# Nanobody variants against a ParE-like toxin

The target was a bacterial protein containing a ParE-like toxin domain, from a type II toxin-antitoxin system. The site lay mainly along one helix, where acidic side chains sit beside small polar and hydrophobic ones.

Target sequence: MIEVCQSNGFRRAYKRLNPNQKADVDDAVSAIVQDPTQGEAKRGDLAGVFVYKFQCVGSRFLLAYEYDPQTRRLLLVGAHENFYRDLKR

Starting nanobody (VHH) sequence: QVQLVESGGGLVQPGGSLRLSCVASGFTFSDNENYAMGWFRQAPGKEREGLSRIHFLLGGSTSYSDSVKGRFTISRDNAKNTVYLQMNSLKPEDTAVYYCARGDYYVGGRWTYDYWGQGTQVTVSS

Modelled complex:
């Protein structure tokens, strides 16, 4: 079974979403749990991080995560503005 | 084997309410599993329409099609291994066979539903 872990940053971002946004985020998480290679591999100071782009209630959202064969670690979710600044914190 | 059995359909007057049940067997509902369950309907001569979905991963989020949002509510009871569809303010155009389904794969922006019930008839008429 694939284990899904959530960072504190992800937990806080997810908690602020409304119910419709949470549904779209849950879909995105399901996608990367099933196939984690769908995200774009990042480089530099974000090496090892992947970012999956998806539509969330009519807006472009990003899902940042790390993975190995047994786990998916959810790092952050949110709109594109300030996403990479917040991810680096 | 996964089996889904719908019940609770019937004849109802416009403005009325029904609650559909979908009892699952062959698996046990638990949280943090990567699948979703949904309700669908199909009227004669029409394509099958997705109505609502509930996730079993993360916070158990729900979503609805525009045609039923505000009138229908999906829920689940893990102890009874059952998903519900509460249907309020029913209209003649809600007349259809209603199906529950389980989807294990989210690919290309869509869930792929591989397990289906046999359906329950809902008729909204005076």
């Amino acid at each position: 079974m694939i284990e899904v872990c959530q960072s504190n940053g992800f937990r806080r971002a997810y908690k602020r979403l409304n119910p419709n946004q949470k549904a779209d985020v849950d879909d995105a998480v399901s996608a990367i749990v099933q196939d984690p290679t769908q995200g774009e591999a990042k480089r530099g100071d974000l090496a090892g991080v992947f970012v999956y782009k998806f539509q969330c209630v009519g807006s472009r959202f990003l899902l940042a995560y790390e993975y190995d064969p047994q786990t998916r670690r959810l790092l952050l979710v949110g709109a594109h503005e300030n996403f990479y600044r917040d991810l680096k914190r | 084997q996964v089996q889904l059995v719908e019940s609770g359909g019937g004849l109802v007057q416009p403005g009325g309410s029904l609650r559909l049940s979908c009892v699952a067997s062959g698996f046990t509902f638990s949280d943090n599993e990567n699948y979703a369950m949904g309700w669908f309907r199909q009227a004669p001569g029409k394509e099958r329409e997705g109505l609502s979905r509930i996730h079993f991963l993360l916070g158990g989020s729900t979503s609805y099609s525009d045609s039923v949002k505000g009138r229908f509510t999906i829920s689940r009871d893990n102890a009874k291994n059952t998903v519900y569809l509460q249907m309020n303010s029913l209209k003649p155009e809600d007349t259809a066979v209603y199906y529950c389904a389980r989807g294990d794969y989210y690919v290309g922006g869509r869930w792929t539903y591989d397990y289906w019930g046999q359906g329950t008839q809902v008729t909204v008429s005076s």

Residues are numbered sequentially along each chain, not by an antibody scheme. At the start, the binder's CDR1 loop met target Ser30 and Val33, CDR2 covered the region around target Asp26 and Asp27, and CDR3 followed the helix from target Asp27 to Gln34. All structures and binding effects described here were predicted computationally, and none was measured at the bench.

## 1. His55Arg

With His55Arg in CDR2, the candidate was expected to be a weaker binder than the start. The histidine had rested against target Asp26 and hydrogen-bonded to Asp27. Arginine would ordinarily suit such acidic neighbours, but this candidate had no reliable bound model, so the contacts did not explain the decline.

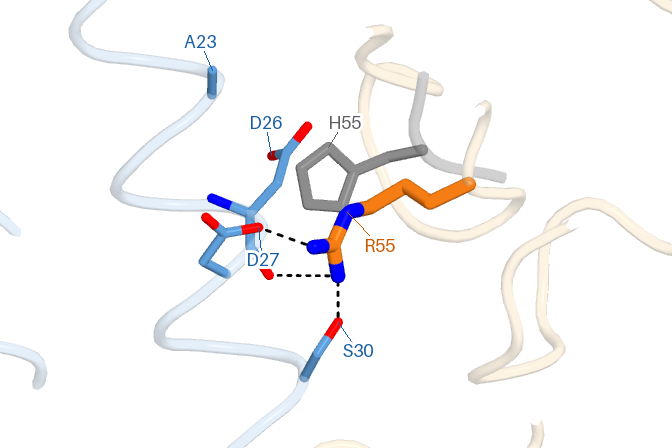
His55Arg is shown near target Ala23, Asp26, Asp27 and Ser30, with the old side chain gray, the new one orange and target residues blue. Throughout, dashed lines are the polar contacts of just the one model drawn; the discussion ignores those that don't recur across predictions.

## 2. Arg53Tyr

Arg53Tyr, also in CDR2, was expected to give a far weaker binder. The arginine had formed a salt bridge with target Asp27, and the tyrosine candidate could not be placed with confidence. A neutral ring cannot supply that charge pairing, on which this design probably relied.

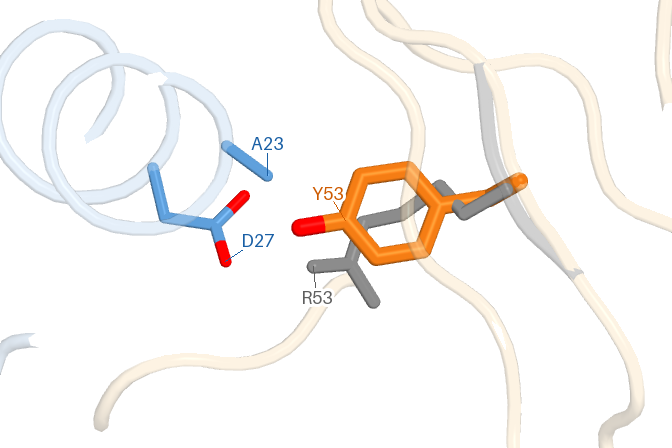
Arg53Tyr is laid onto the earlier pose beside target Ala23 and Asp27.

## 3. Gly59Val/Ser61Met

A far weaker binder was predicted for the CDR2 pair Gly59Val/Ser61Met. Binder Gly59 had only grazed target Tyr14 and Asp26, while binder Ser61 lay against target Lys22 and Ala23 and hydrogen-bonded to Asp26 through backbone and side chain. No dependable complex emerged. Losing the hydroxyl or crowding the loop could have been responsible, but the substitutions were not separated.

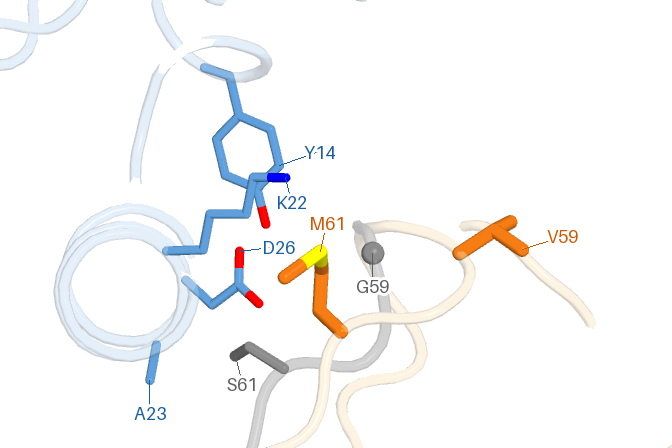
Gly59Val/Ser61Met appears with target Tyr14, Lys22, Ala23 and Asp26.

## 4. Leu58Glu

The Leu58Glu candidate was expected to be a much weaker binder. This CDR2 leucine had nestled among target Gln6, Tyr14, Asp26 and Val29, and with glutamate the binding mode became uncertain. A carboxylate was probably costly to bury in a partly hydrophobic patch that already held an acid.

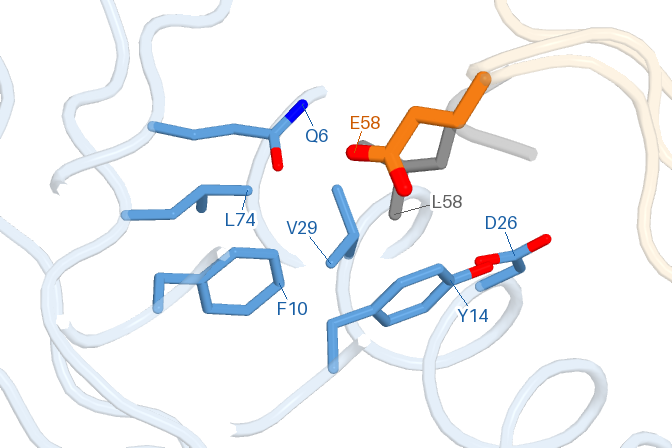
Leu58Glu is superimposed on the earlier pose among target Gln6, Phe10, Tyr14, Asp26, Val29 and Leu74.

## 5. His55Glu

His55Glu made for a far weaker binder in the prediction. The histidine's contacts with target Asp26 and Asp27 gave way to an unresolved interface. Repulsion between the new glutamate and those aspartates was the likely cause.

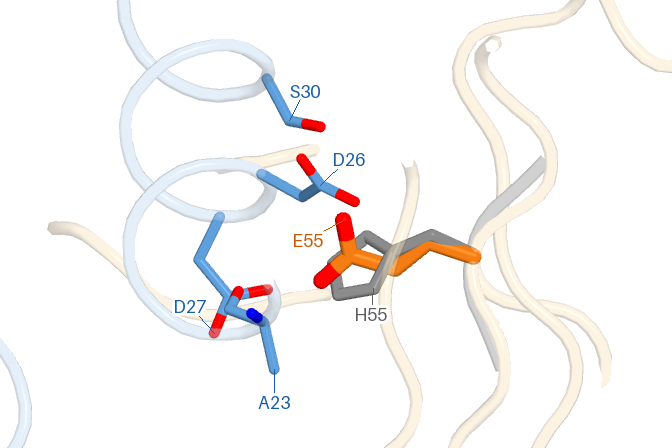
His55Glu is laid onto the earlier pose near target Ala23, Asp26, Asp27 and Ser30.

## 6. Asn34Phe

In CDR1, Asn34Phe was expected to produce a weaker binder. The asparagine had hydrogen-bonded to the backbone and side chain of target Ser30 and packed against Ser30 and Val33. Phenylalanine yielded no trustworthy placement, perhaps because its bulky ring could offer no comparable polar contact.

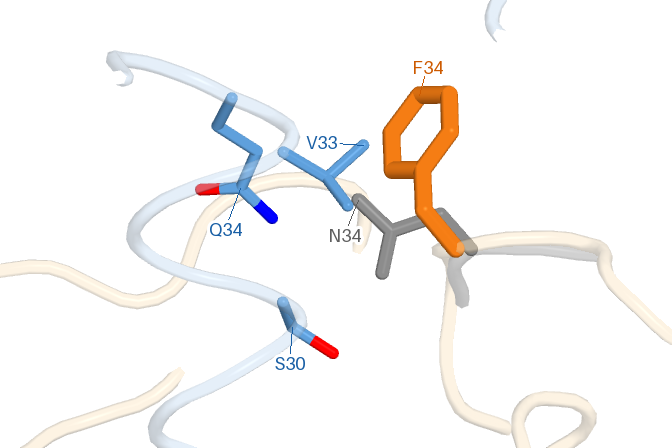
Asn34Phe is shown facing target Ser30, Val33 and Gln34.

## 7. Asn34Gln

With Asn34Gln, the nanobody was expected to be a stronger binder, and it replaced the start as the best design so far. The glutamine gave up the contacts with target Ser30 and stayed against Val33, while packing against target Ile2 and hydrogen-bonding to its backbone. The extra methylene apparently let the amide reach the target's N-terminal segment.

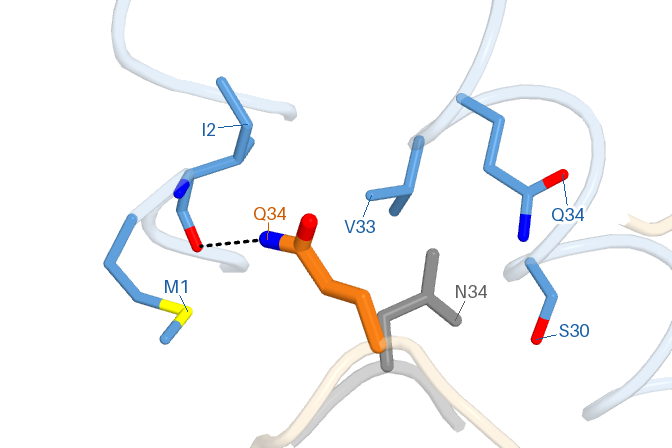
Asn34Gln appears alongside target Met1, Ile2, Ser30, Val33 and Gln34.

## 8. Asn32Gly

Adding Asn32Gly gave a predicted stronger binder, and the substitution was carried forward with Asn34Gln. This CDR1 asparagine had merely brushed target Met1, and glycine made no lasting contact. The contacts did not account for the gain, although glycine may have eased the loop's conformation.

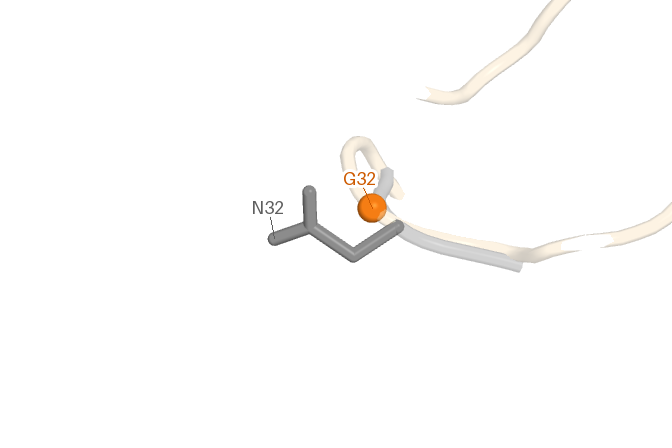
Asn32Gly is shown with no target residue close enough to draw.

## 9. Tyr106Pro

Tyr106Pro in CDR3 was expected to be a far weaker binder than the best design so far. The tyrosine had lain against target Asp27 and Ala31, with its backbone hydrogen-bonded to target Gln34. The proline candidate found no convincing pose. Proline lacks both the aromatic ring and a backbone NH, and it restricts loop shape, so any of these could have mattered.

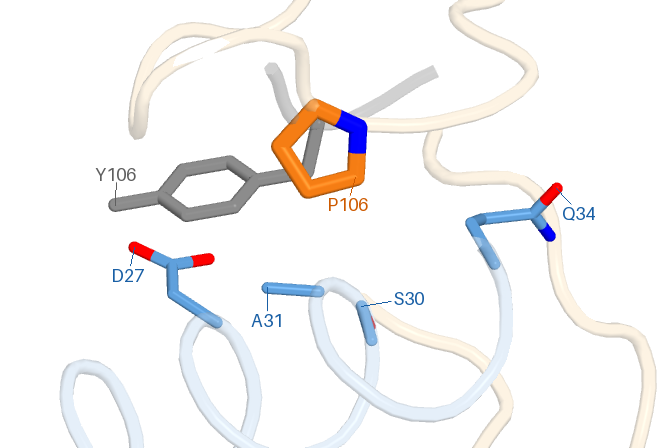
Tyr106Pro is seen beside target Asp27, Ser30, Ala31 and Gln34.

## 10. Arg53Ser/Ser61Lys

The prediction for Arg53Ser/Ser61Lys was a much weaker binder. The substitutions removed the arginine that paired with target Asp27 and the hydroxyl that bonded to target Asp26, and the resulting complex was unreliable. Lysine may also have been unwelcome next to target Lys22, but neither substitution could be blamed individually.

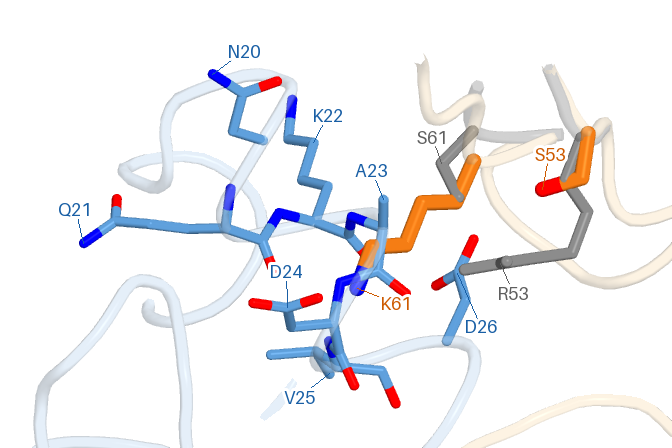
Arg53Ser/Ser61Lys is overlaid on the earlier pose along target Asn20 through Asp26.

## 11. His55Arg

His55Arg, now made alongside Asn32Gly/Asn34Gln, was expected to give a stronger binder and was kept. The histidine had packed against target Asp26 and Asp27 and hydrogen-bonded to the latter. Arginine lay along target Ala23 and Asp26 and formed a salt bridge with Asp27. Meanwhile, binder Arg53 lost its own bridge to that aspartate, and the backbone of binder Gly59 gained a hydrogen bond to target Tyr14.

The same substitution had been unfavourable in the starting design. The contrast suggested that the CDR1 changes allowed CDR2 to make use of the longer, positive side chain.

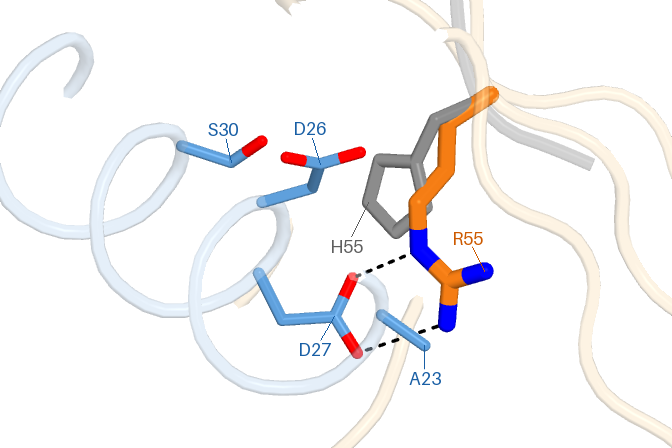
His55Arg is shown with target Ala23, Asp26, Asp27 and Ser30.

## 12. Trp111Lys

A far weaker binder was expected from Trp111Lys. This CDR3 tryptophan had hydrogen-bonded to target Asp27 and leaned on Ser30, whereas the lysine candidate had no well-defined position. Positive charge near the aspartate was apparently no replacement for a rigid ring that combines a donor with a broad packing surface.

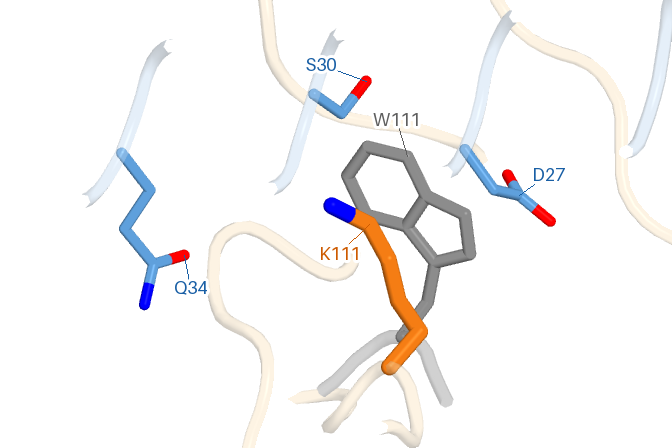
Trp111Lys appears near target Asp27, Ser30 and Gln34.

## 13. Leu58His

Leu58His was predicted to leave the nanobody a much weaker binder. The leucine by now touched target Phe10 as well as Gln6, Tyr14, Asp26 and Val29, and histidine gave no credible complex. Together with the glutamate result, this pointed to a patch that prefers an aliphatic side chain to a polar one.

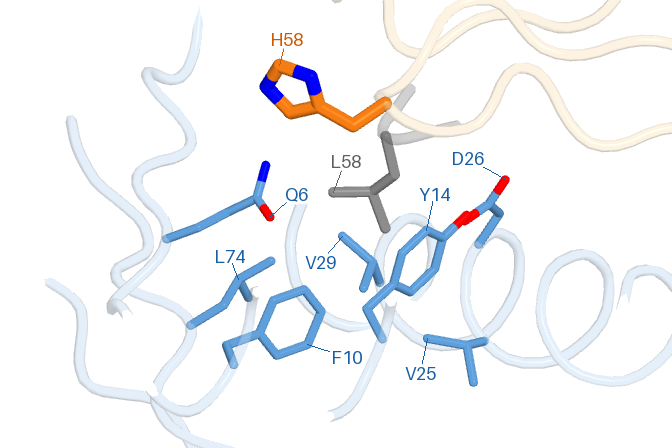
Leu58His is laid onto the earlier pose among target Gln6, Phe10, Tyr14, Val25, Asp26, Val29 and Leu74.

## 14. Trp111Ser

The candidate carrying Trp111Ser was expected to be a far weaker binder. It could not be reliably positioned, and serine was probably too short to reproduce the indole's bond to target Asp27 or its packing against Ser30. Neither a long charged residue nor a small polar one had stood in for tryptophan.

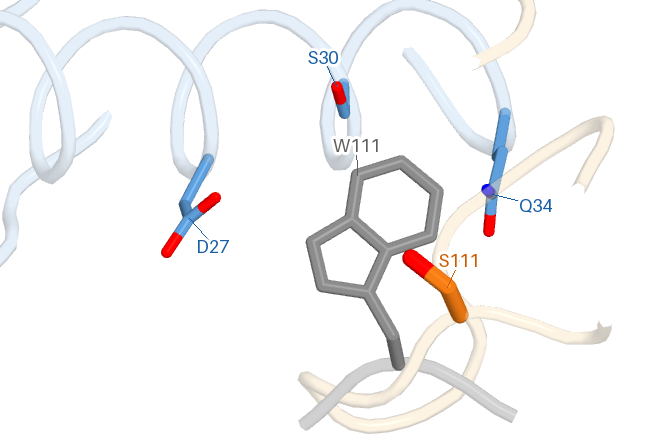
Trp111Ser is pictured with target Asp27, Ser30 and Gln34.

## 15. Asp104Gln

For Asp104Gln in CDR3, the expectation was a much weaker binder. The aspartate had hydrogen-bonded to target Gln34 through its backbone, and the new candidate's pose was uncertain. Because glutamine has the same backbone groups, that contact alone did not explain the loss. The aspartate side chain may have helped shape the loop.

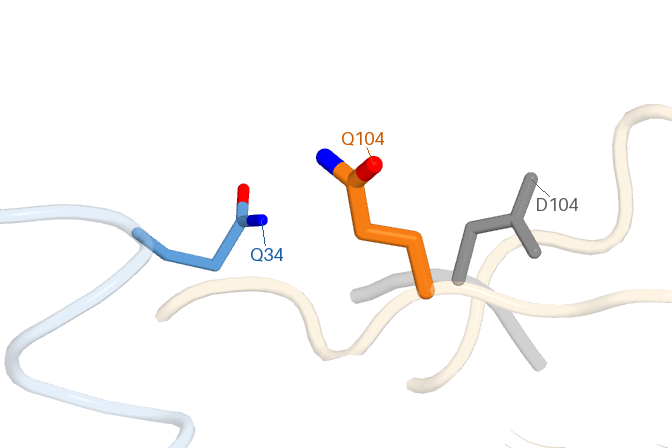
Asp104Gln is shown next to target Gln34.

## 16. Tyr105His

Tyr105His was expected to leave binding about the same, and it was not carried forward. Tyrosine and histidine alike made only glancing contact with target Gln34, suggesting that this CDR3 side chain contributed little directly to the interface.

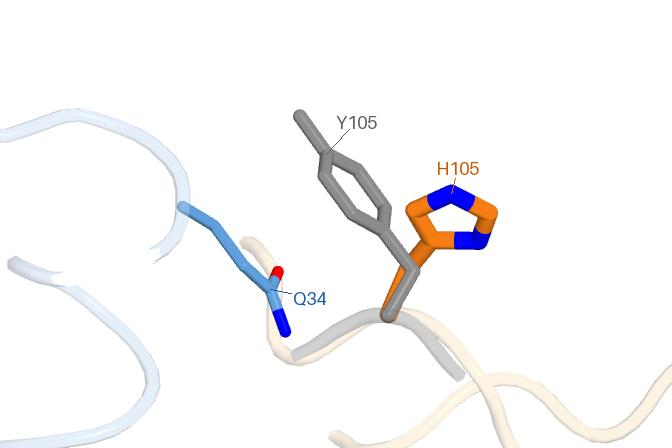
Tyr105His appears beside target Gln34.

## 17. Tyr106His

With Tyr106His, a weaker binder was expected. The tyrosine's packing against target Asp27 and Ala31 and its backbone bond to target Gln34 were reduced to a faint touch on that glutamine. Binder Gly59 and Asp104 also lost their backbone bonds to target Tyr14 and Gln34, respectively.

Binder Arg55 left target Ala23 and gained hydrogen bonds to Ser30 and the Asp26 backbone, while binder Leu57 met target Val29. The smaller ring seemed to shift the interface, with the new contacts failing to repay the losses.

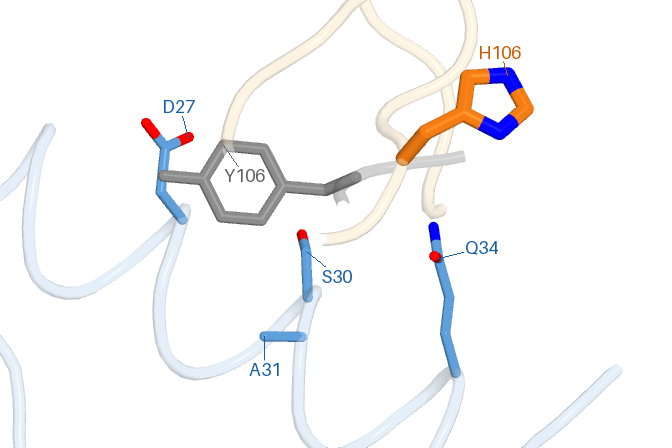
Tyr106His is seen with target Asp27, Ser30, Ala31 and Gln34.

## 18. Ala36Val/Asp114Ser

Ala36Val/Asp114Ser was expected to make a stronger binder, and both substitutions were retained. Neither binder position, 36 in CDR1 or 114 in CDR3, held a steady target contact before or after, so the contacts offered no explanation. Valine might have supported the loops, or losing a negative charge might have helped against an acidic site, but neither change was tested alone.

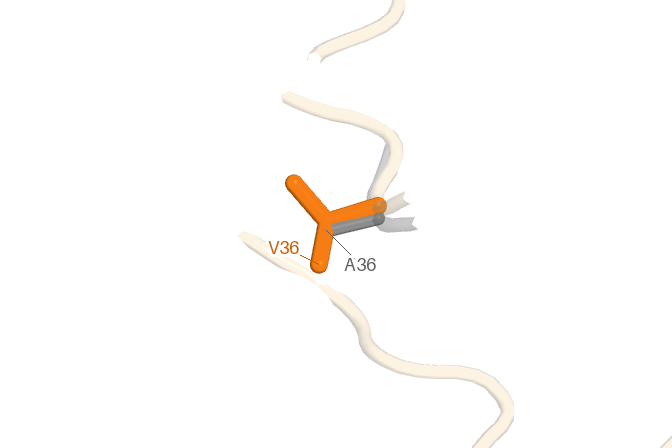
Ala36Val is shown without target residues, none being near enough to draw.

## The best design and what the target favours

The best design overall carried Asn32Gly/Asn34Gln/Ala36Val/His55Arg/Asp114Ser. It was expected to be a far stronger binder than the start, and its interface was modelled with confidence.

Final sequence: QVQLVESGGGLVQPGGSLRLSCVASGFTFSDGEQYVMGWFRQAPGKEREGLSRIRFLLGGSTSYSDSVKGRFTISRDNAKNTVYLQMNSLKPEDTAVYYCARGDYYVGGRWTYSYWGQGTQVTVSS

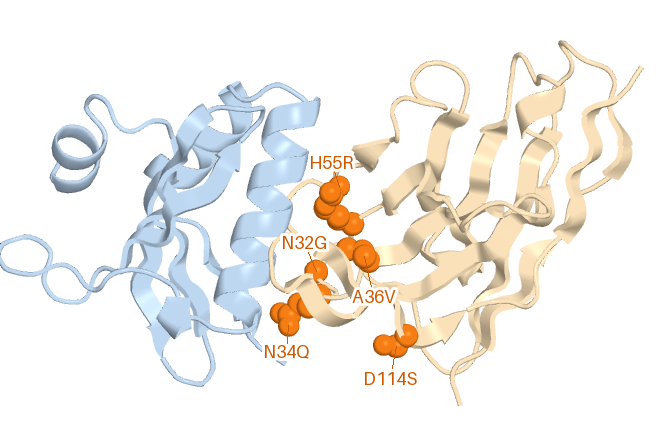
The whole final complex is shown with the target pale blue, the binder pale orange and the side chains that differ from the start as orange spheres.

The predictions favoured a binder that met target Asp26 and Asp27 with hydrogen-bond donors and a well-placed positive charge. Binder Ser61 supplied a small hydroxyl for the first aspartate, while Trp111 and Arg55 supplied an indole and a salt bridge for the second. Arginine at binder position 55 was preferred only after the CDR1 changes at 32 and 34, and before it took over the salt bridge, Arg53 had appeared important.

Around this polar centre, the preferred binder placed hydrophobic Leu58 against target Phe10, Tyr14 and Val29, and the large ring of Tyr106 against target Asp27 and Ala31. Glutamine at binder position 34 reached the backbone of target Ile2, and binder Leu57 rested on target Ser30. Backbone bonds from binder Gly59 to target Tyr14, and from binder Asp104 and Tyr106 to target Gln34, suggested that loop shape mattered too.

On the binder, the predictions argued against an acid at 55, polar residues at 58, phenylalanine at 34, glutamine at 104, and proline or histidine at 106. They also favoured leaving Arg53 and Trp111 in place and, on the more limited evidence of paired substitutions, keeping positions 59 and 61 small.